# A nanobody meets an endonuclease

The target is an endonuclease: MMSDNPIGADNQQESLSPEWVVGFVDGEGCFFVGVNRQPTMKVGWQVLPEFRVVQHQRDVALLEQLREFFGCGQITVNHGDRKELRIRGLKELSERVVPFFKANPLRTVKRSSFDCFAEVIRIMQRGDHLTSEGLTRIRELAGRMNRGSQNPQRPYAGSPT

The starting nanobody, numbered sequentially along its chain: QVQLVESGGGSVQAGGSLRLSCAASGSLSSFQSLAWFRQAPGKGREGVAVIWGSPQYADAVKGRFTISQDNAKNTLYLQMNSLKPEDTAMYYCAAFLVPLTVSTLNKLLDYAYWGQGTQVTVSS

Predicted starting complex, target first:
């Protein structure tokens, strides 16, 4: 049994509140857009959007609550004694992550990073990431996400040059 | 691909009661939020009640309407008491993959799985 449904909907009295999740993600969440060389694609590049939360392994129960909250994602080892919840499928991001934060806006500078992330997801839903014009727009959006933080965007397979 | 079918609508005099049902072809437990909306003539569709764990209600129906879910029957209900003529509307069942509150329901109309609606008419 790899995943079980929660016991009844009325057992969600202990579930995370939307307001708590917004505050937590403002502090601890990460929106990434990777653009990695992929010679097997016609445009030569693959766009890889991802939402992540990293916590110490002692707090893995919180990552499980977040997974249940969003209804998707995988919890894996990040590095050493840290675990992460990763949500990276276009279907899951577009149906679960993006709509939630559209209805419950982030409050820090991370909101502008989310707005760029959501636009990348919209471009990908149209298939436009498979065109040169769409890819160029995605690169610009990813660049703006970097300007919204003090650290550059983290590629997980390599930086585009 | 879930299909939602509402039933239980009809005509009733002011002060009366109706119970709406929403039967689902797929499992309702796969959704995070279940809701009832209504659309009065000449107005937009508005959220009436939502259940995500605990139920929440629009102010206009608090104390009169009760949303409930029966997972064994795979059915969402709206018990409507003390009905008023202003409750006259087409009522829609909705399911969402996203946790929602009554204050956020109307922001995500494009992300709902919708039923066809059932008419409620309250005459004075």
């Amino acid at each position: 049994m790899m995943s079980d449904n929660p016991i009844g909907a009325d057992n969600q009295q202990e579930s995370l509140s939307p307001e708590w999740v917004v505050g937590f993600v403002d502090g601890e969440g990460c929106f990434f857009v990777g653009v990695n060389r992929q010679p097997t694609m016609k445009v030569g590049w693959q766009v890889l959007p991802e939402f992540r939360v990293v916590q110490h392994q002692r707090d893995v129960a919180l990552l499980e609550q977040l997974r249940e909250f969003f209804g998707c994602g995988q919890i894996t080892v990040n590095h050493g004694d840290r675990k992460e919840l990763r949500i990276r499928g276009l279907k899951e991001l577009s149906e679960r992550v993006v709509p939630f934060f559209k209805a419950n806006p982030l409050r820090t500078v991370k909101r502008s990073s989310f707005d760029c992330f959501a636009e990348v997801i919209r471009i990908m839903q149209r298939g436009d990431h498979l065109t040169s014009e769409g890819l160029t727009r995605i690169r610009e959006l990813a660049g703006r996400m970097n300007r919204g933080s003090q650290n550059p965007q983290r590629p997980y397979a390599g930086s585009p040059t | 691909q879930v299909q939602l079918v509402e039933s239980g609508g009809g005509s009733v005099q002011a002060g009366g009661s109706l119970r709406l049902s929403c039967a689902a072809s797929g499992s309702l437990s796969s959704f995070q939020s279940l809701a009832w909306f209504r659309q009065a003539p000449g107005k937009g569709r508005e959220g009436v009640a939502v259940i995500w764990g605990s139920p929440q209600y629009a102010d206009a129906v608090k104390g009169r309407f009760t949303i409930s879910q029966d997972n064994a029957k795979n059915t969402l209900y709206l018990q409507m008491n003390s009905l008023k003529p202003e409750d006259t509307a087409m009522y829609y069942c909705a399911a969402f993959l996203v946790p929602l509150t009554v204050s956020t329901l109307n922001k995500l109309l494009d992300y709902a799985y919708w039923g066809q609606g059932t008419q409620v008419t309250v005459s004075s």

Every structure and every claim about binding here comes from computational prediction, not from measurement.

## CDR3 at the target's Ala103 and Pro99

The first variant swaps Thr104Gly in the binder's CDR3, and predicted affinity decreases sharply. Thr104 only grazes the target's Ala103 and Asn104, yet with glycine the nanobody has no reliable docked position. So light a contact hardly explains the loss. Glycine may instead loosen a loop that needs to hold its shape. The starting design remains the template, the best design so far and the base for each new swap.

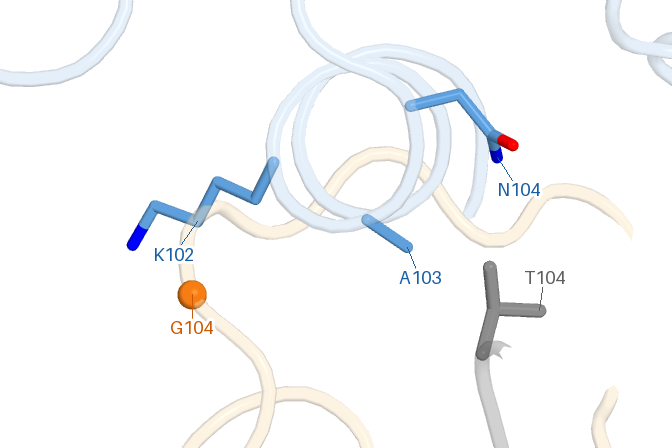
Thr104Gly laid onto the template's pose near target Lys102, Ala103 and Asn104, with the old side chain in gray, the new in orange and target residues in blue. Each close-up shows one of several predicted models, with close polar atoms joined by dashes; the text counts only contacts that most of the models share.

Tyr111Gly, also in CDR3, brings a large decrease in predicted affinity. The tyrosine rests against the target's Pro99, and aromatic rings make good partners for proline's ring. Glycine offers no such surface, which probably explains why no convincing complex emerges.

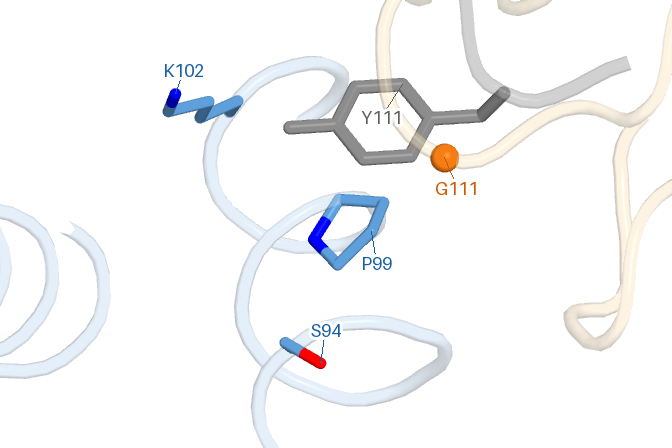
Tyr111Gly, with target Ser94, Pro99 and Lys102.

With Tyr111Arg, predicted affinity again falls far below the template's, and the binding mode is uncertain. Arginine restores bulk, but a flexible, charged chain seems a poor substitute for a ring against the nonpolar face of the target's Pro99. Both swaps at this position are dropped.

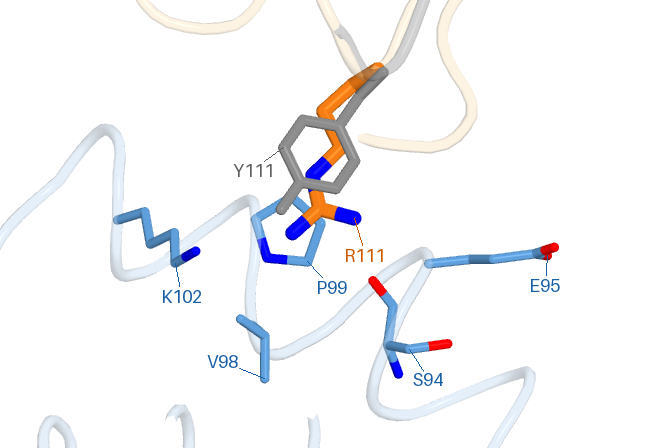
Tyr111Arg laid onto the template's pose, with target Ser94, Glu95, Val98, Pro99 and Lys102.

## CDR1 at the target's Glu68 and Phe69

Gln32Asn in CDR1 decreases predicted affinity steeply. The glutamine hydrogen-bonds to the backbone of the target's Glu68 and Phe69, while the variant cannot be placed with confidence. Asparagine has the same amide on a chain one carbon shorter, so reach is the likely problem. Gln32 stays.

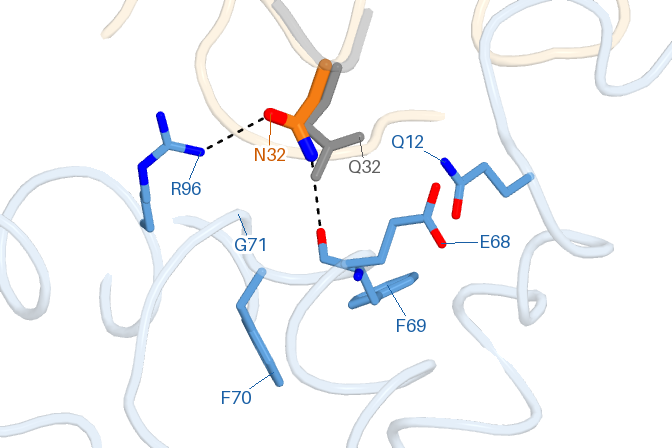
Gln32Asn, with target Gln12, Glu68, Phe69, Phe70, Gly71 and Arg96.

## Back along CDR3

For Val98Tyr, the result is a large decrease in predicted affinity. The binder's valine sits against Arg96 and Pro99, about a turn apart on a target helix. Tyrosine yields no dependable complex, perhaps because its ring is too big for a space that suits a compact side chain. The template keeps valine.

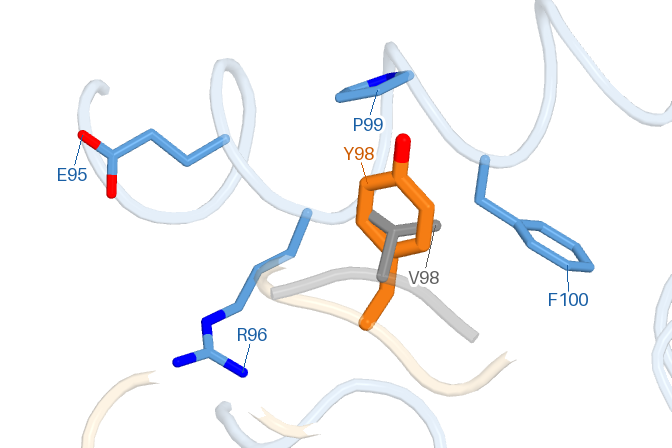
Val98Tyr, with target Glu95, Arg96, Pro99 and Phe100.

Next is Leu105Ile, and predicted affinity increases. Neither side chain at this CDR3 position makes a lasting contact with the target. The nanobody does shift, however, and the backbone of its Ser30 in CDR1 gains a hydrogen bond to the target's Arg96. The effect looks indirect: isoleucine branches closer to the backbone and may alter how the loop sits. This variant becomes the template.

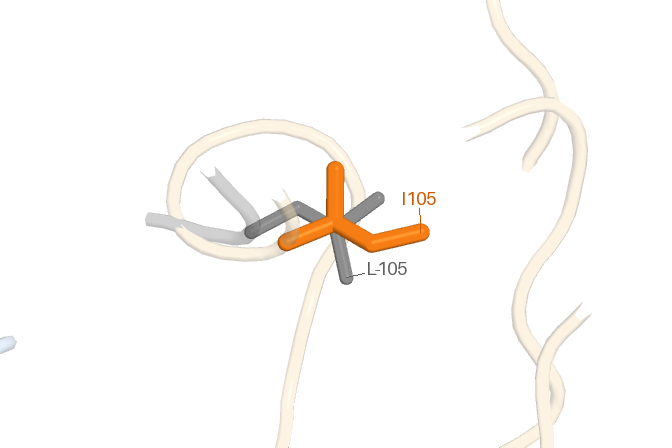
Leu105Ile, with no target residue close enough to be drawn.

## Around CDR2 and the target's N-terminal region

Predicted affinity decreases greatly with Trp52Thr in CDR2. The tryptophan lies against the target's Pro18 and Phe69, bridging residues far apart in sequence. Threonine is probably too small to cover that hydrophobic patch, and the prediction no longer settles on a binding mode.

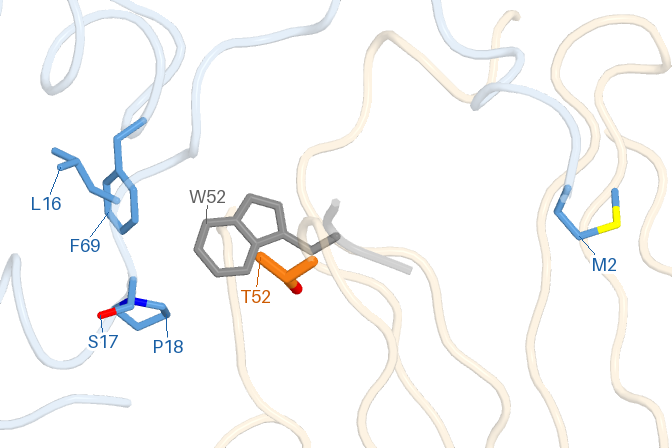
Trp52Thr, with target Met2, Leu16, Ser17, Pro18 and Phe69.

Ser33Tyr in CDR1 also causes a steep decrease in predicted affinity. The serine has no persistent target contact and the variant has no trustworthy placement, so contacts do not explain the result. A large ring here might crowd the neighboring binder loops.

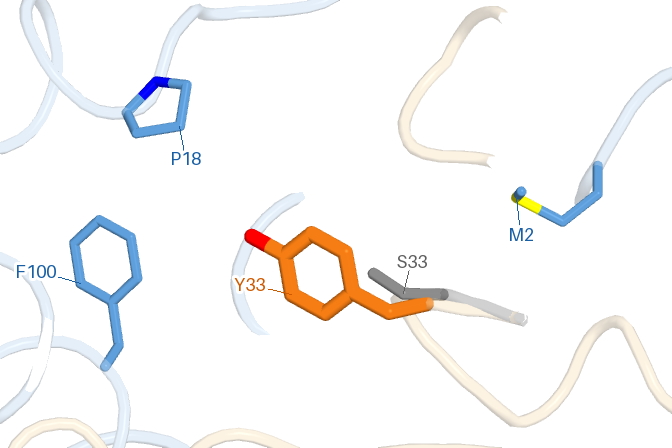
Ser33Tyr laid onto the template's pose, with target Met2, Pro18 and Phe100.

Swapping Ile51Gly in CDR2 sends predicted affinity far down and leaves the docking unresolved. Ile51 has no steady hold on the target either. This residue commonly points into a nanobody's core, so removing its side chain may undermine the support for neighboring Trp52.

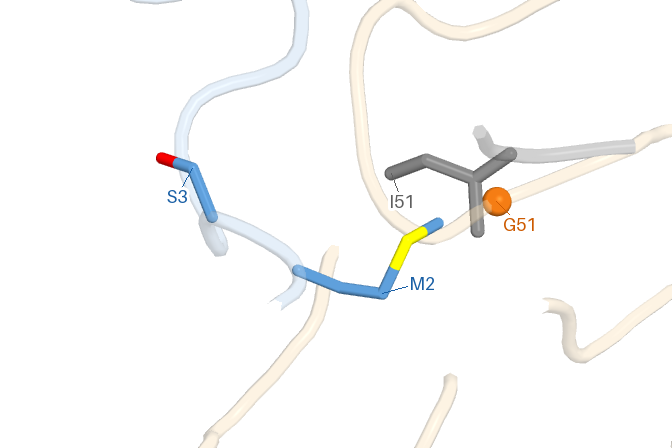
Ile51Gly laid onto the template's pose, with target Met2 and Ser3.

## The edges of CDR3 and CDR1

Leu97Ile in CDR3 produces a large decrease in predicted affinity. Leucine nestles against the target's Glu95 and Arg96, and its backbone hydrogen-bonds to Arg96. With isoleucine, no credible complex is found. The two are equal in size, which suggests that branching next to the backbone is the trouble at this spot.

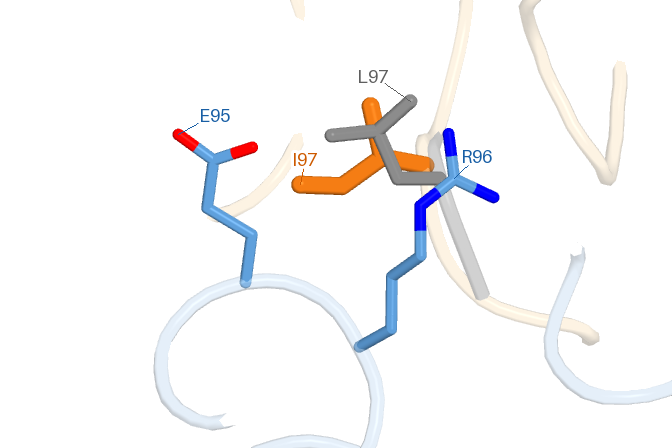
Leu97Ile, with target Glu95 and Arg96.

With Leu34Trp in CDR1, predicted affinity decreases, though less drastically. Leucine has no regular contact with the target, whereas tryptophan touches its Met2. But the nanobody moves, and its Gln32 loses the hydrogen bond to the backbone of target Glu68. A contact at the probably mobile tip of the target chain appears not to make up for that.

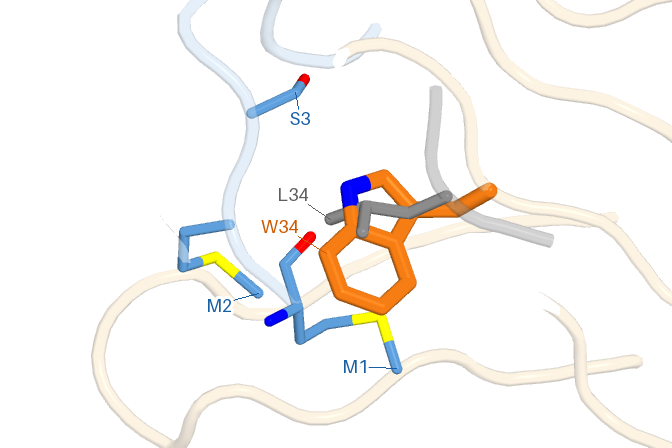
Leu34Trp, with target Met1, Met2 and Ser3.

Tyr111Leu decreases predicted affinity heavily, again without a well-defined complex. Leucine is hydrophobic, but it lacks the flat face that tyrosine presents to the target's Pro99. Taken with the glycine and arginine variants, this points to a need for the ring itself, although tyrosine's hydroxyl may also matter.

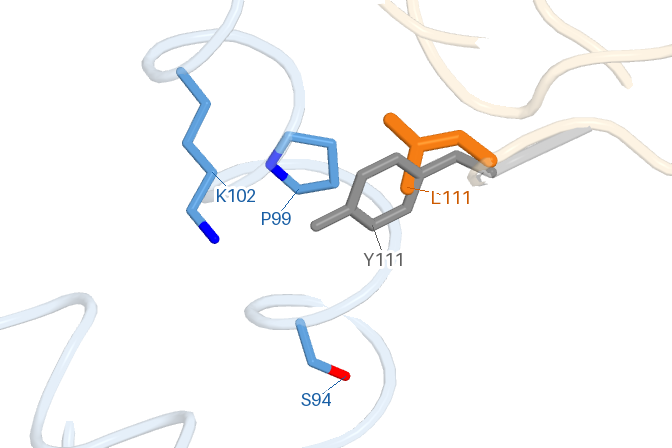
Tyr111Leu laid onto the template's pose, with target Ser94, Pro99 and Lys102.

Leu97Tyr leaves predicted affinity essentially unchanged. Tyrosine still leans on the target's Glu95 and Arg96, but the hydrogen bonds to Arg96 from the backbones of binder residues 97 and 30 are gone. In exchange, the binder's Val98 meets target Phe100, and its Tyr113 hydrogen-bonds to target Glu95. Gains and losses seem to cancel. Like leucine, tyrosine is unbranched at its first side-chain carbon, which may be why it is tolerated where isoleucine is not. The template still differs from the start only by Leu105Ile.

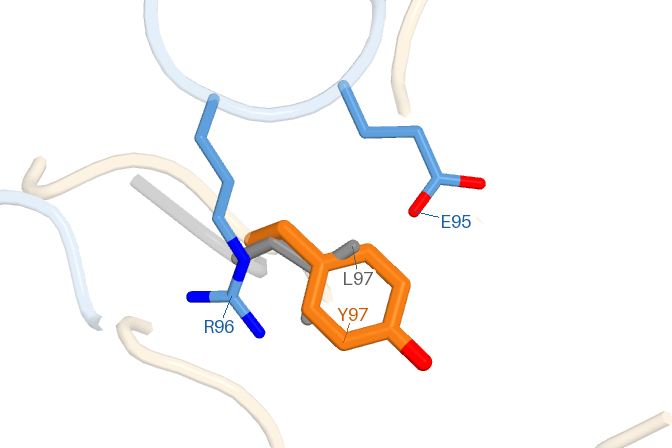
Leu97Tyr, with target Glu95 and Arg96.

## Returning to the target's Glu68

Gln32Asn, now on the Ile105 template, once more gives a large decrease in predicted affinity. Glutamine's hydrogen bonds to the backbone of target Glu68 and Phe69 give way to an uncertain binding mode. Seeing this in both backgrounds supports the idea that asparagine is too short.

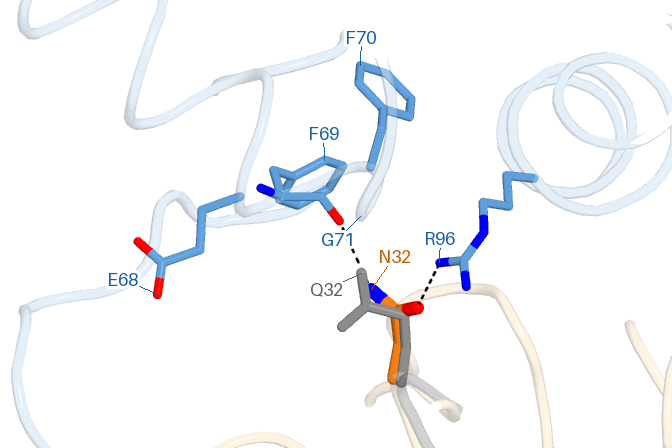
Gln32Asn, with target Glu68, Phe69, Phe70, Gly71 and Arg96.

With Gln32Arg, predicted affinity increases greatly. Arginine gives up the hydrogen bond to the target's Phe69 but keeps the one to the backbone of Glu68. It also lies along Glu68 and forms a salt bridge with it. Length and positive charge appear to suit this acidic residue well enough to outweigh the like charge of the target's nearby Arg96. The nanobody shifts too: its Trp52 gains a hydrogen bond to the backbone of target Leu16, and its Val98 reaches target Phe100. The swap is kept.

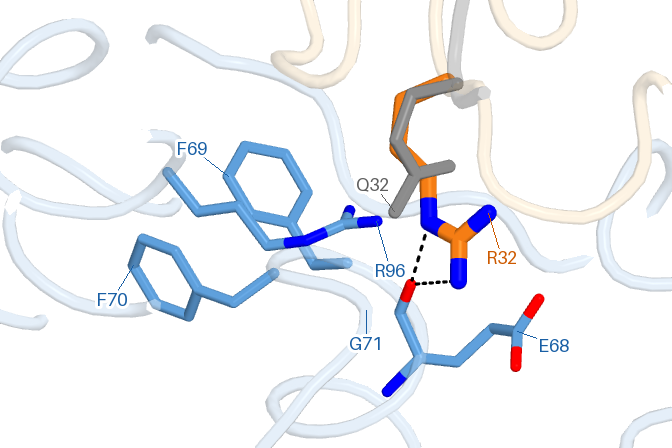
Gln32Arg, with target Glu68, Phe69, Phe70, Gly71 and Arg96.

## What this target wants

The best design combines Leu105Ile and Gln32Arg, with a confidently modelled interface and far higher predicted affinity than the start.

Its sequence is: QVQLVESGGGSVQAGGSLRLSCAASGSLSSFRSLAWFRQAPGKGREGVAVIWGSPQYADAVKGRFTISQDNAKNTLYLQMNSLKPEDTAMYYCAAFLVPLTVSTINKLLDYAYWGQGTQVTVSS

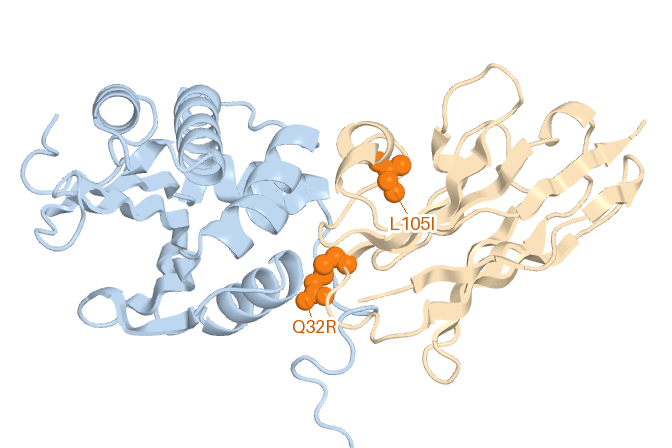
The whole final complex, with the target in pale blue, the binder in pale orange and the side chains that differ from the start as orange spheres.

The predictions favor a long, positively charged side chain at binder position 32, paired with the target's Glu68. They also favor large aromatics against the target's prolines: Trp52 over Pro18 and Phe69, and Tyr111 on Pro99.

Along the target helix from Glu95 to Ala103, the modelled interface relies on a compact Val98 and on leucine at binder position 97, where tyrosine does about as well. The binder's Thr104, Lys107 and Leu108 gather around target Ala103, the backbones of its Ser30 and Leu97 hydrogen-bond to target Arg96, and its Pro99 and Thr101 meet target Phe69 and Pro18, respectively. Away from the contact surface, isoleucine is preferred to leucine at binder position 105.

The predictions argue against shortening the binder's side chain at 32, removing the rings at 52 or 111, or putting isoleucine at 97. They also disfavor bulky aromatics at 33, 34 and 98, and glycine at 51 and 104, where residues that touch the target little or not at all may be holding the loops in place.